Engineer: The target is a DUF4943 domain-containing protein: MKRFVTLCLFGLLCIFSNAQTPRSIDVPLLETDQEKENYLKQLVKNKRNLIGQPASEVYKALKADGFPIRHMSTSTVGPWSQPDGIEYMTGVICFDKTIKEIEATNIAFLVTIELGLWVNDVDFWQNLPKHNWMEYIQKRTGNDIIQDISYVKMRLH

The starting binder is this nanobody, numbered sequentially along its chain: QVQLVESGGGLVQPGGSLRLSCAASGISIRFARVGWYRQAPGKQRELVARSRALAGANYADSVKGRFTISRDNDKSTVYLQMNSLKPEDTAVYYCNIYYWDDDSNRLEDSWGQGTQVTVSS

Predicted starting complex, target first:
């Protein structure tokens, strides 16, 4: 797509350039802990708009909103709490910080996305790529339907 | 293909009101960040109002309390209600959508062509 920048100098000559439309210069910024917490409080307040949607839509929306996903893990239940003795994956947890960053700041925000019950797939975890492993988790879980969403403000201590 | 079409601009007296609309096609705005920007002659384009995909809205200090961004996701339409208009609000107003594009595997933006707002007595 060719870009045109319309440089309009009213009272002066309007000059067209080869830029089609101006790009957004406003980078999505959720930089402070307070901004992140305010965002997540509103997200959870409106969670009925997310329940029943595929997880992939939430991952894309978090990225577009500038909420950082810098670490991920899963939530599980069992094996001992389940009558069949099987461990199930129940969802994913998205962290705003890496473990190293949490150690430095003592605070992380965790977005907990409940996706249902699946037998915990040990082969999946053993075969995660060393690079882009979070993208692989997001693709694997992307078609799973959101059952609930919440957040936790975690302190290391 | 994503297309954005703004409407609702025009000439208005100081203190008046306008409501801008932006119709989006080729994408769902439900999970996209949407916003309004403006560019006055001889000035850089500036953010006026932004509505995040999942939660939150932001406003430029110069319009806070006077302008309200809203959206109707079912109609794929973004609005900007502008009240208590001042001559300083004269500009071309642009609708913007910022989204994750699966084909390019990255964040992309799209812009409308703009609608002129002129505040003059």
């Amino acid at each position: 797509m060719k870009r045109f920048v319309t440089l309009c100098l009213f009272g002066l000559l309007c000059i067209f350039s080869n830029a089609q439309t101006p790009r957004s210069i406003d980078v999505p910024l959720l930089e402070t802990d307070q901004e992140k917490e305010n965002y997540l409080k509103q997200l959870v307040k409106n969670k009925r708009n997310l329940i029943g949607q595929p997880a992939s839509e939430v991952y894309k929306a978090l990225k577009a909103d500038g909420f950082p996903i810098r670490h991920m893990s899963t939530s599980t239940v069992g094996p001992w709490s389940q009558p069949d003795g099987i461990e199930y994956m129940t969802g994913v947890i998205c962290f705003d910080k890496t473990i190293k960053e949490i150690e430095a700041t003592n605070i992380a925000f965790l977005v907990t996305i409940e996706l249902g019950l699946w037998v915990n797939d040990v082969d999946f975890w053993q075969n995660l790529p060393k690079h882009n492993w979070m993208e692989y988790i997001q693709k694997r879980t992307g078609n799973d339907i959101i059952q609930d969403i919440s957040y936790v403000k975690m302190r290391l201590h | 293909q994503v297309q954005l079409v703004e409407s609702g601009g025009g000439l208005v007296q100081p203190g008046g009101s306008l409501r801008l609309s932006c119709a989006a096609s080729g994408i769902s705005i439900r999970f996209a960040r949407v916003g309004w920007y403006r560019q006055a002659p001889g000035k850089q384009r500036e953010l006026v109002a932004r509505s995040r995909a999942l939660a939150g809205a932001n406003y430029a200090d110069s319009v806070k309390g006077r302008f309200t961004i809203s959206r109707d996701n079912d109609k794929s339409t973004v609005y900007l209600q502008m009240n208590s208009l001042k001559p300083e609000d004269t500009a071309v107003y642009y609708c913007n959508i910022y989204y994750w594009d699966d084909d390019s595997n990255r964040l992309e933006d799209s812009w409308g062509q703009g609608t002129q707002v002129t505040v003059s007595s």

Analyst: All structures and outcomes here are computed predictions of the binding interface, not measurements.

Engineer: The first candidate changes binder Arg33 to Lys and Ala55 to Ile. Arg33 rests on target Pro28, and Ala55 on Tyr39, Gln42 and Leu43. Is predicted binding better, or not?

Analyst: Not. It's worse, so the starting design stays as the template. No reliable binding position emerges. Isoleucine may crowd the space alanine fits, though the lysine could also be responsible.

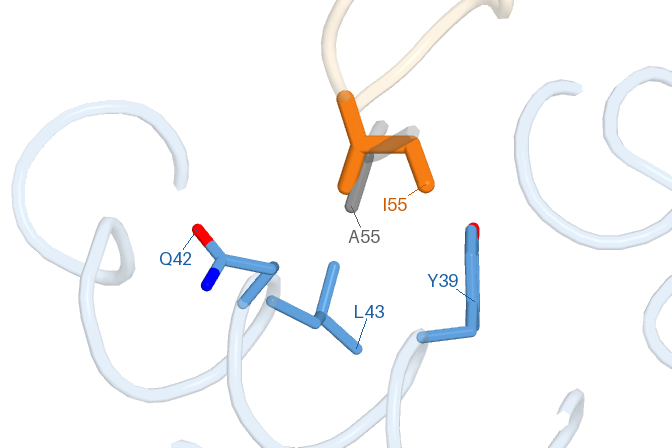
Ala55 to Ile near target Tyr39, Gln42 and Leu43, with the old side chain gray, the new one orange and target residues blue. In every panel, a dashed line is a polar contact in that particular model; the text follows the consensus of the predictions, so the two can differ.

Engineer: Next come Leu54 to Ile and Ala55 to Lys. Leu54 touches target Tyr39, Leu43, Ala61 and Leu62, with a backbone hydrogen bond to Asp65; Ala55 shares that patch. Might this candidate bind more poorly?

Analyst: Yes, poorer binding is expected, and its placement is uncertain. Branching nearer the backbone, or adding charge, may suit this largely nonpolar patch badly.

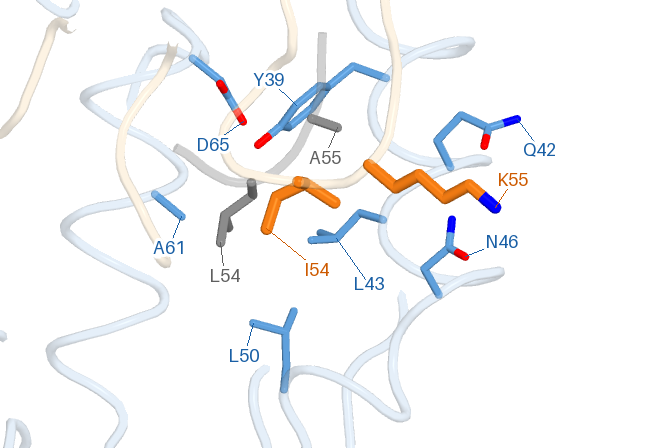
Leu54 to Ile and Ala55 to Lys, with target Tyr39, Gln42, Leu43 and Ala61.

Engineer: Binder Ala53 sits against target Ala61, its backbone bonding to Asp65, while binder Asp102 forms a salt bridge with target Lys60. Would Ala53 to Val with Asp102 to Trp help or hurt?

Analyst: Hurt, by prediction, with no dependable arrangement to inspect. Both edits add bulk and one removes a charge partner for Lys60, so either could be costly.

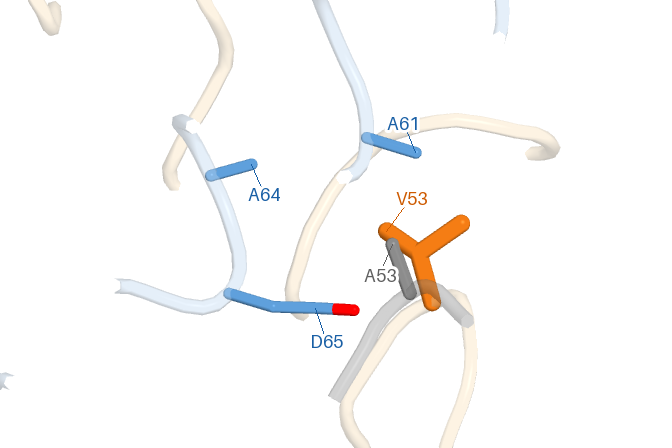
Ala53 to Val beside target Ala61, Ala64 and Asp65.

Engineer: In CDR1, the first binding loop, Phe31 contacts target Leu50, Gln53, Glu57 and Ala61; Val34 has no steady contact. Is binding better after Phe31 to Leu and Val34 to Leu, or not?

Analyst: Far better in the prediction, and this becomes the template. Leu31 lies against target Glu57 and Lys60. Binder Arg30 gains a salt bridge to Glu57, and binder Leu54 reaches target Leu50. A smaller residue 31 may let the loop settle, or Leu34 may act from within the nanobody.

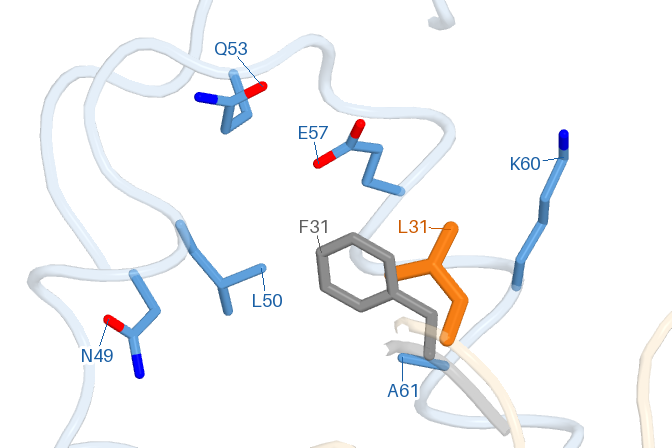
Phe31 to Leu among target Leu50, Gln53, Glu57, Lys60 and Ala61.

Engineer: Tyr99, in the binder's CDR3 loop, only grazes target Ala64. Might Tyr99 to Gly be expected to weaken binding?

Analyst: Yes, much poorer binding is expected, and the binder has no clear position. So slight a contact hardly explains that. Tyrosine may support the loop's shape, which flexible glycine would loosen.

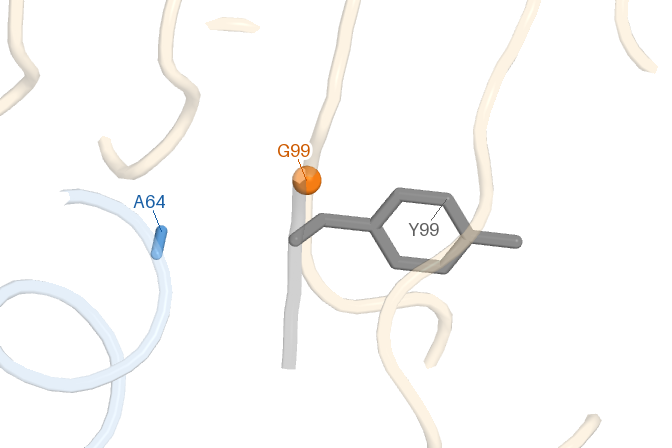
Tyr99 to Gly next to target Ala64.

Engineer: In the same loop, Trp100 lies on target Lys60 and Lys63, and Asp102 pairs with Lys60. Would Trp100 to Ser with Asp102 to Pro help or hurt?

Analyst: Hurt badly, the prediction says, leaving no trustworthy complex. Serine cannot cover the lysines' hydrocarbon stems as a broad ring can, while proline removes a charge and constrains the backbone. Either could account for it.

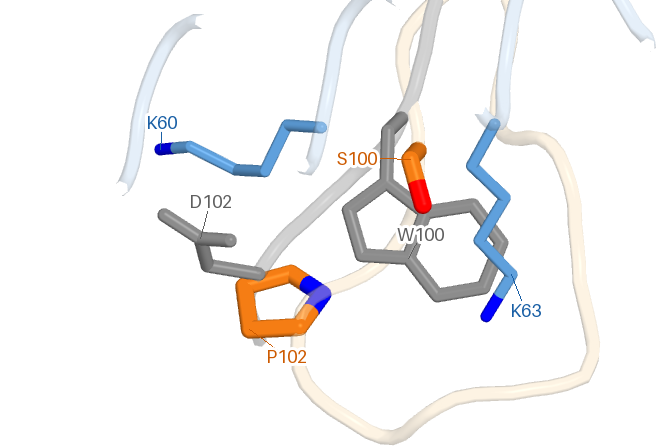
Trp100 to Ser and Asp102 to Pro, facing target Lys60 and Lys63.

Engineer: Arg52 in CDR2 touches target Tyr39 and Asp65 and hydrogen bonds to the Asp65 backbone. Is predicted binding better after Arg52 to Phe, or not?

Analyst: Better, yes, by a wide margin, so Phe52 joins the template. It touches the same residues without the hydrogen bond. Binder Arg33 and Arg50 now meet target Leu29, although binder Leu54 leaves Tyr39. The ring probably fits beside Tyr39 without the cost of partly burying a charge.

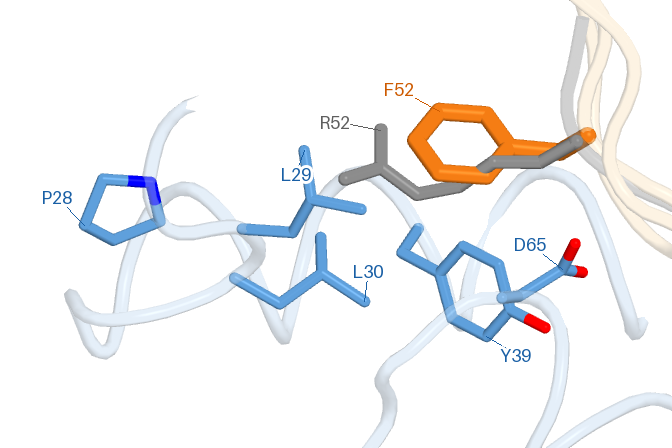
Arg52 to Phe with target Leu29, Leu30, Tyr39 and Asp65.

Engineer: Now take Phe52 to Asn and Asp102 to Tyr, replacing the ring on target Tyr39 and Asp65 and the salt bridge to Lys60. Might this candidate bind more poorly?

Analyst: Yes, far poorer binding is expected, and its contacts cannot be assigned with confidence. Small, polar asparagine probably replaces the ring poorly, but its effect is entangled with that of Tyr102.

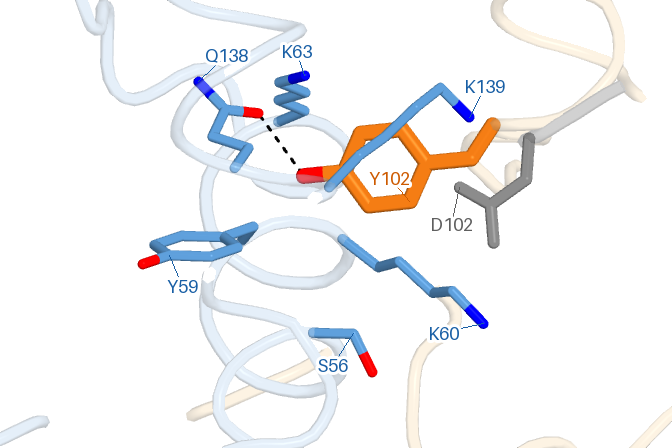
Asp102 to Tyr near target Tyr59, Lys60 and Lys63.

Engineer: Glu108 in CDR3 makes no lasting contact with the target. Would Glu108 to Gly help or hurt?

Analyst: Neither, really. Predicted binding is about the same, and the template keeps Glu108. Glycine makes no steady contact either, suggesting this side chain contributes little.

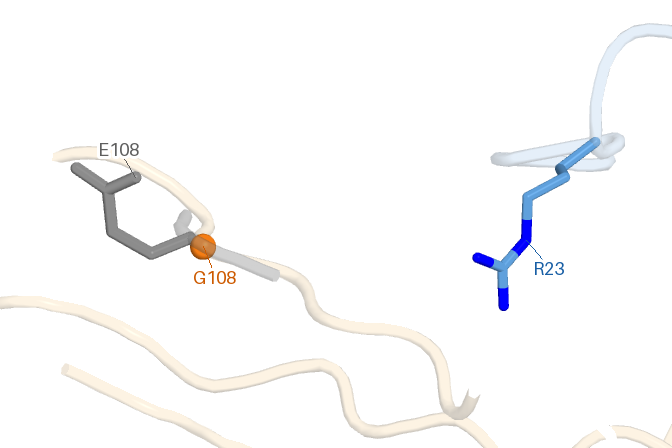
Glu108 to Gly, shown with target Arg23.

Engineer: Back to the binder's ring against target Tyr39 and Asp65. Is binding better after Phe52 to Asp alone, or not?

Analyst: Not. It's predicted to be much worse. Asp52 touches both residues but brings its negative charge close to Asp65, and repulsion is a likely cause. The binder shifts: its Arg33 gains hydrogen bonds to the backbones of target Pro28 and Asp65, but loses one to Ala64 and its contact with Leu29.

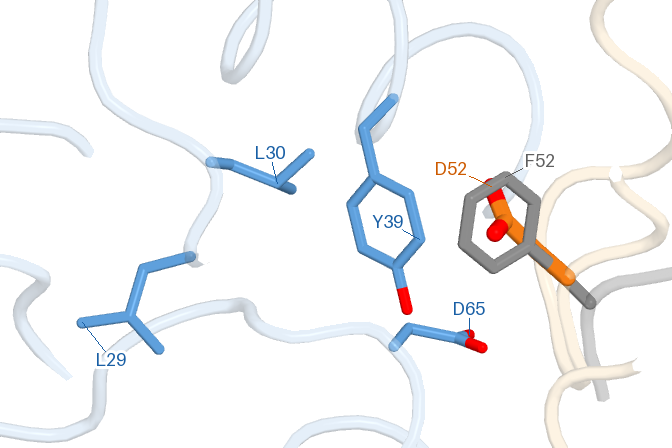
Phe52 to Asp beside target Leu29, Tyr39 and Asp65.

Engineer: In the template, Leu31 touches target Glu57, Lys60 and Ala61, and Tyr98 leans on and hydrogen bonds to target Ser24. Might Leu31 to Ser with Tyr98 to Ala be expected to bind more poorly?

Analyst: No; it should bind better, and both edits enter the template. Ser31 keeps those neighbors and hydrogen bonds to Glu57's side chain and backbone. Ala98 only brushes the target, but binder Arg33 and Asn96 now bond to Ser24, and binder Leu107 meets target Ile25. The salt bridges from binder Arg30 and Asp102 disappear. Smaller side chains may let their neighbors approach, though neither edit can be credited alone.

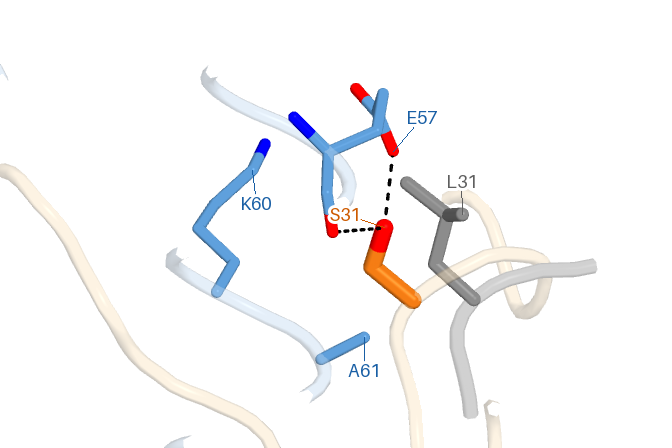
Leu31 to Ser against target Glu57, Lys60 and Ala61.

Engineer: Leu34 to Val and Phe52 to Arg restore two starting residues. Leu34 has no stable target contact, and Phe52 still meets target Tyr39 and Asp65. Would the pair help or hurt?

Analyst: Hurt, with a large predicted loss. Arg52 keeps those partners, regains its bond to Asp65 and touches target Leu30, while binder Ser31 no longer nestles against target Glu57. The result fits the earlier preference for phenylalanine, though Val34 may contribute.

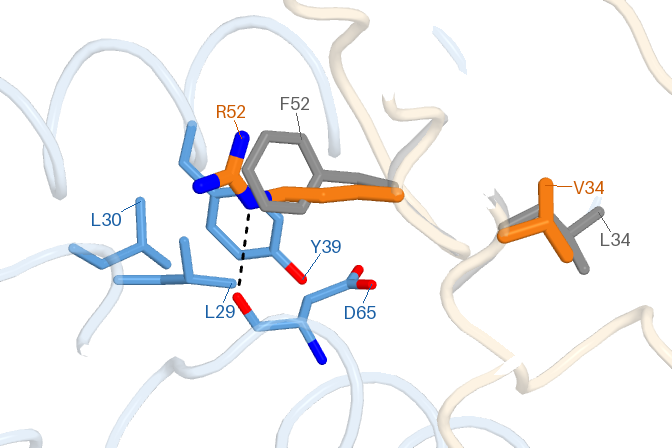
Phe52 to Arg and Leu34 to Val, with target Leu29, Leu30, Tyr39 and Asp65.

Engineer: Binder Ala53 contacts target Ala61 and Asp65, and binder Asn105 just skims target Glu135. Is predicted binding better after Ala53 to Asn and Asn105 to Tyr, or not?

Analyst: Not. It's far worse. Asn53 retains alanine's contacts, and Tyr105 rests on Glu135 and hydrogen bonds to target Gln138. Yet binder Ser31 loses its close fit with target Glu57 and Lys60. Added bulk at either site may disturb how the binder sits.

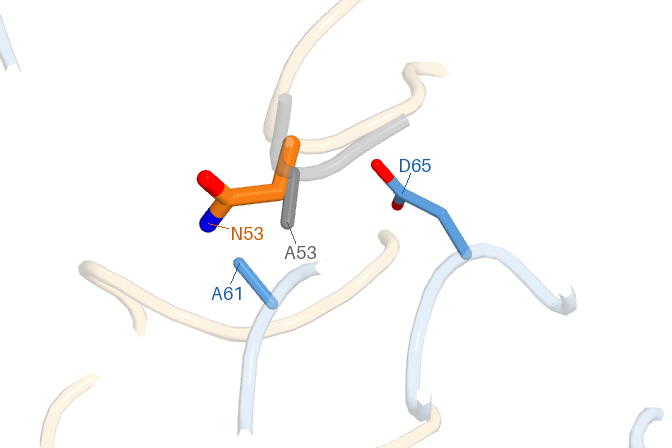
Ala53 to Asn beside target Ala61 and Asp65.

Engineer: The template's Ser31 hydrogen bonds to target Glu57 and also touches Lys60 and Ala61. Might Ser31 to Ala be expected to weaken binding?

Analyst: No; predicted binding is similar, and the template keeps serine. Ala31 touches Lys60 and Ala61 but loses Glu57. Those hydrogen bonds apparently add little, perhaps because water can satisfy the same groups.

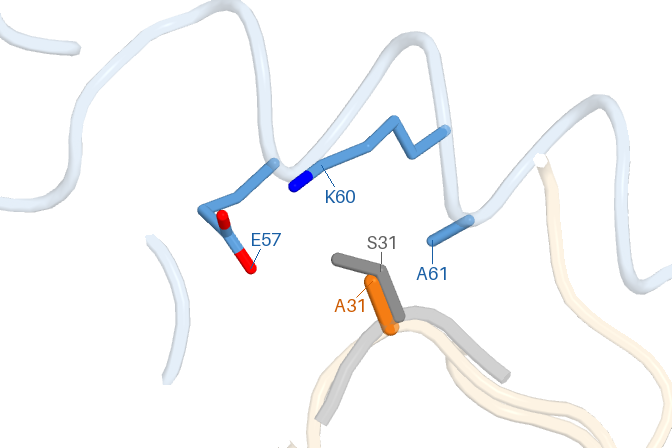
Ser31 to Ala near target Glu57, Lys60 and Ala61.

Engineer: Leu107 in CDR3 rests on target Ile25 and Ala64. Would Leu107 to Phe help or hurt?

Analyst: Hurt, according to the prediction. Phe107 keeps both partners, binder Asp102 gains contact with target Lys60, and binder Ser31 sits less snugly on target Glu57. These changes don't clearly explain the loss; the rigid ring may simply fit less well.

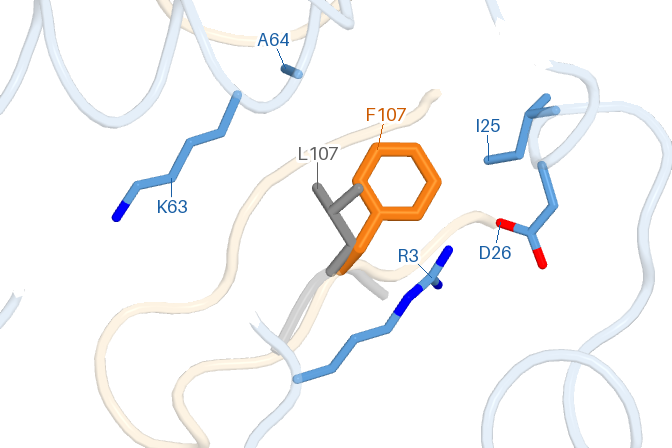
Leu107 to Phe with target Ile25, Lys63 and Ala64.

Engineer: Which design comes out best overall?

Analyst: The current template: QVQLVESGGGLVQPGGSLRLSCAASGISIRSARLGWYRQAPGKQRELVARSFALAGANYADSVKGRFTISRDNDKSTVYLQMNSLKPEDTAVYYCNIAYWDDDSNRLEDSWGQGTQVTVSS

It carries Phe31 to Ser, Val34 to Leu, Arg52 to Phe and Tyr98 to Ala. It is predicted to bind far better than the start, with a confidently modelled interface.

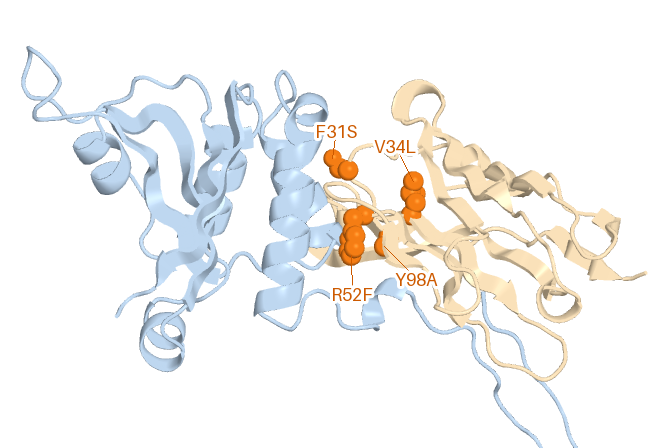
The final complex, with the target pale blue, the binder pale orange and side chains that differ from the start as orange spheres.

Engineer: What does this target want from a binder?

Analyst: The predictions favor a nonpolar CDR2. Binder Phe52 lies against target Tyr39 and Asp65, Leu54 covers target Leu43, Leu50, Ala61 and Leu62, and small alanines flank it at 53 and 55. At binder position 31, serine or alanine suits target Lys60 and Ala61. Leu34 and Ala98 belong to favored pairs of edits, though their separate effects are unknown.

In CDR3, the predictions favor keeping Tyr99, Trp100 over target Lys60 and Lys63, and Leu107 against target Ile25 and Ala64. Binder Arg33, Asn96 and Asp109 supply polar partners for target Ser24.

They argue against charge at binder position 52, glycine at 99 and phenylalanine at 107. Less certainly, because those edits come paired, they also disfavor enlarging 53 or 55 and replacing Leu54 or Trp100.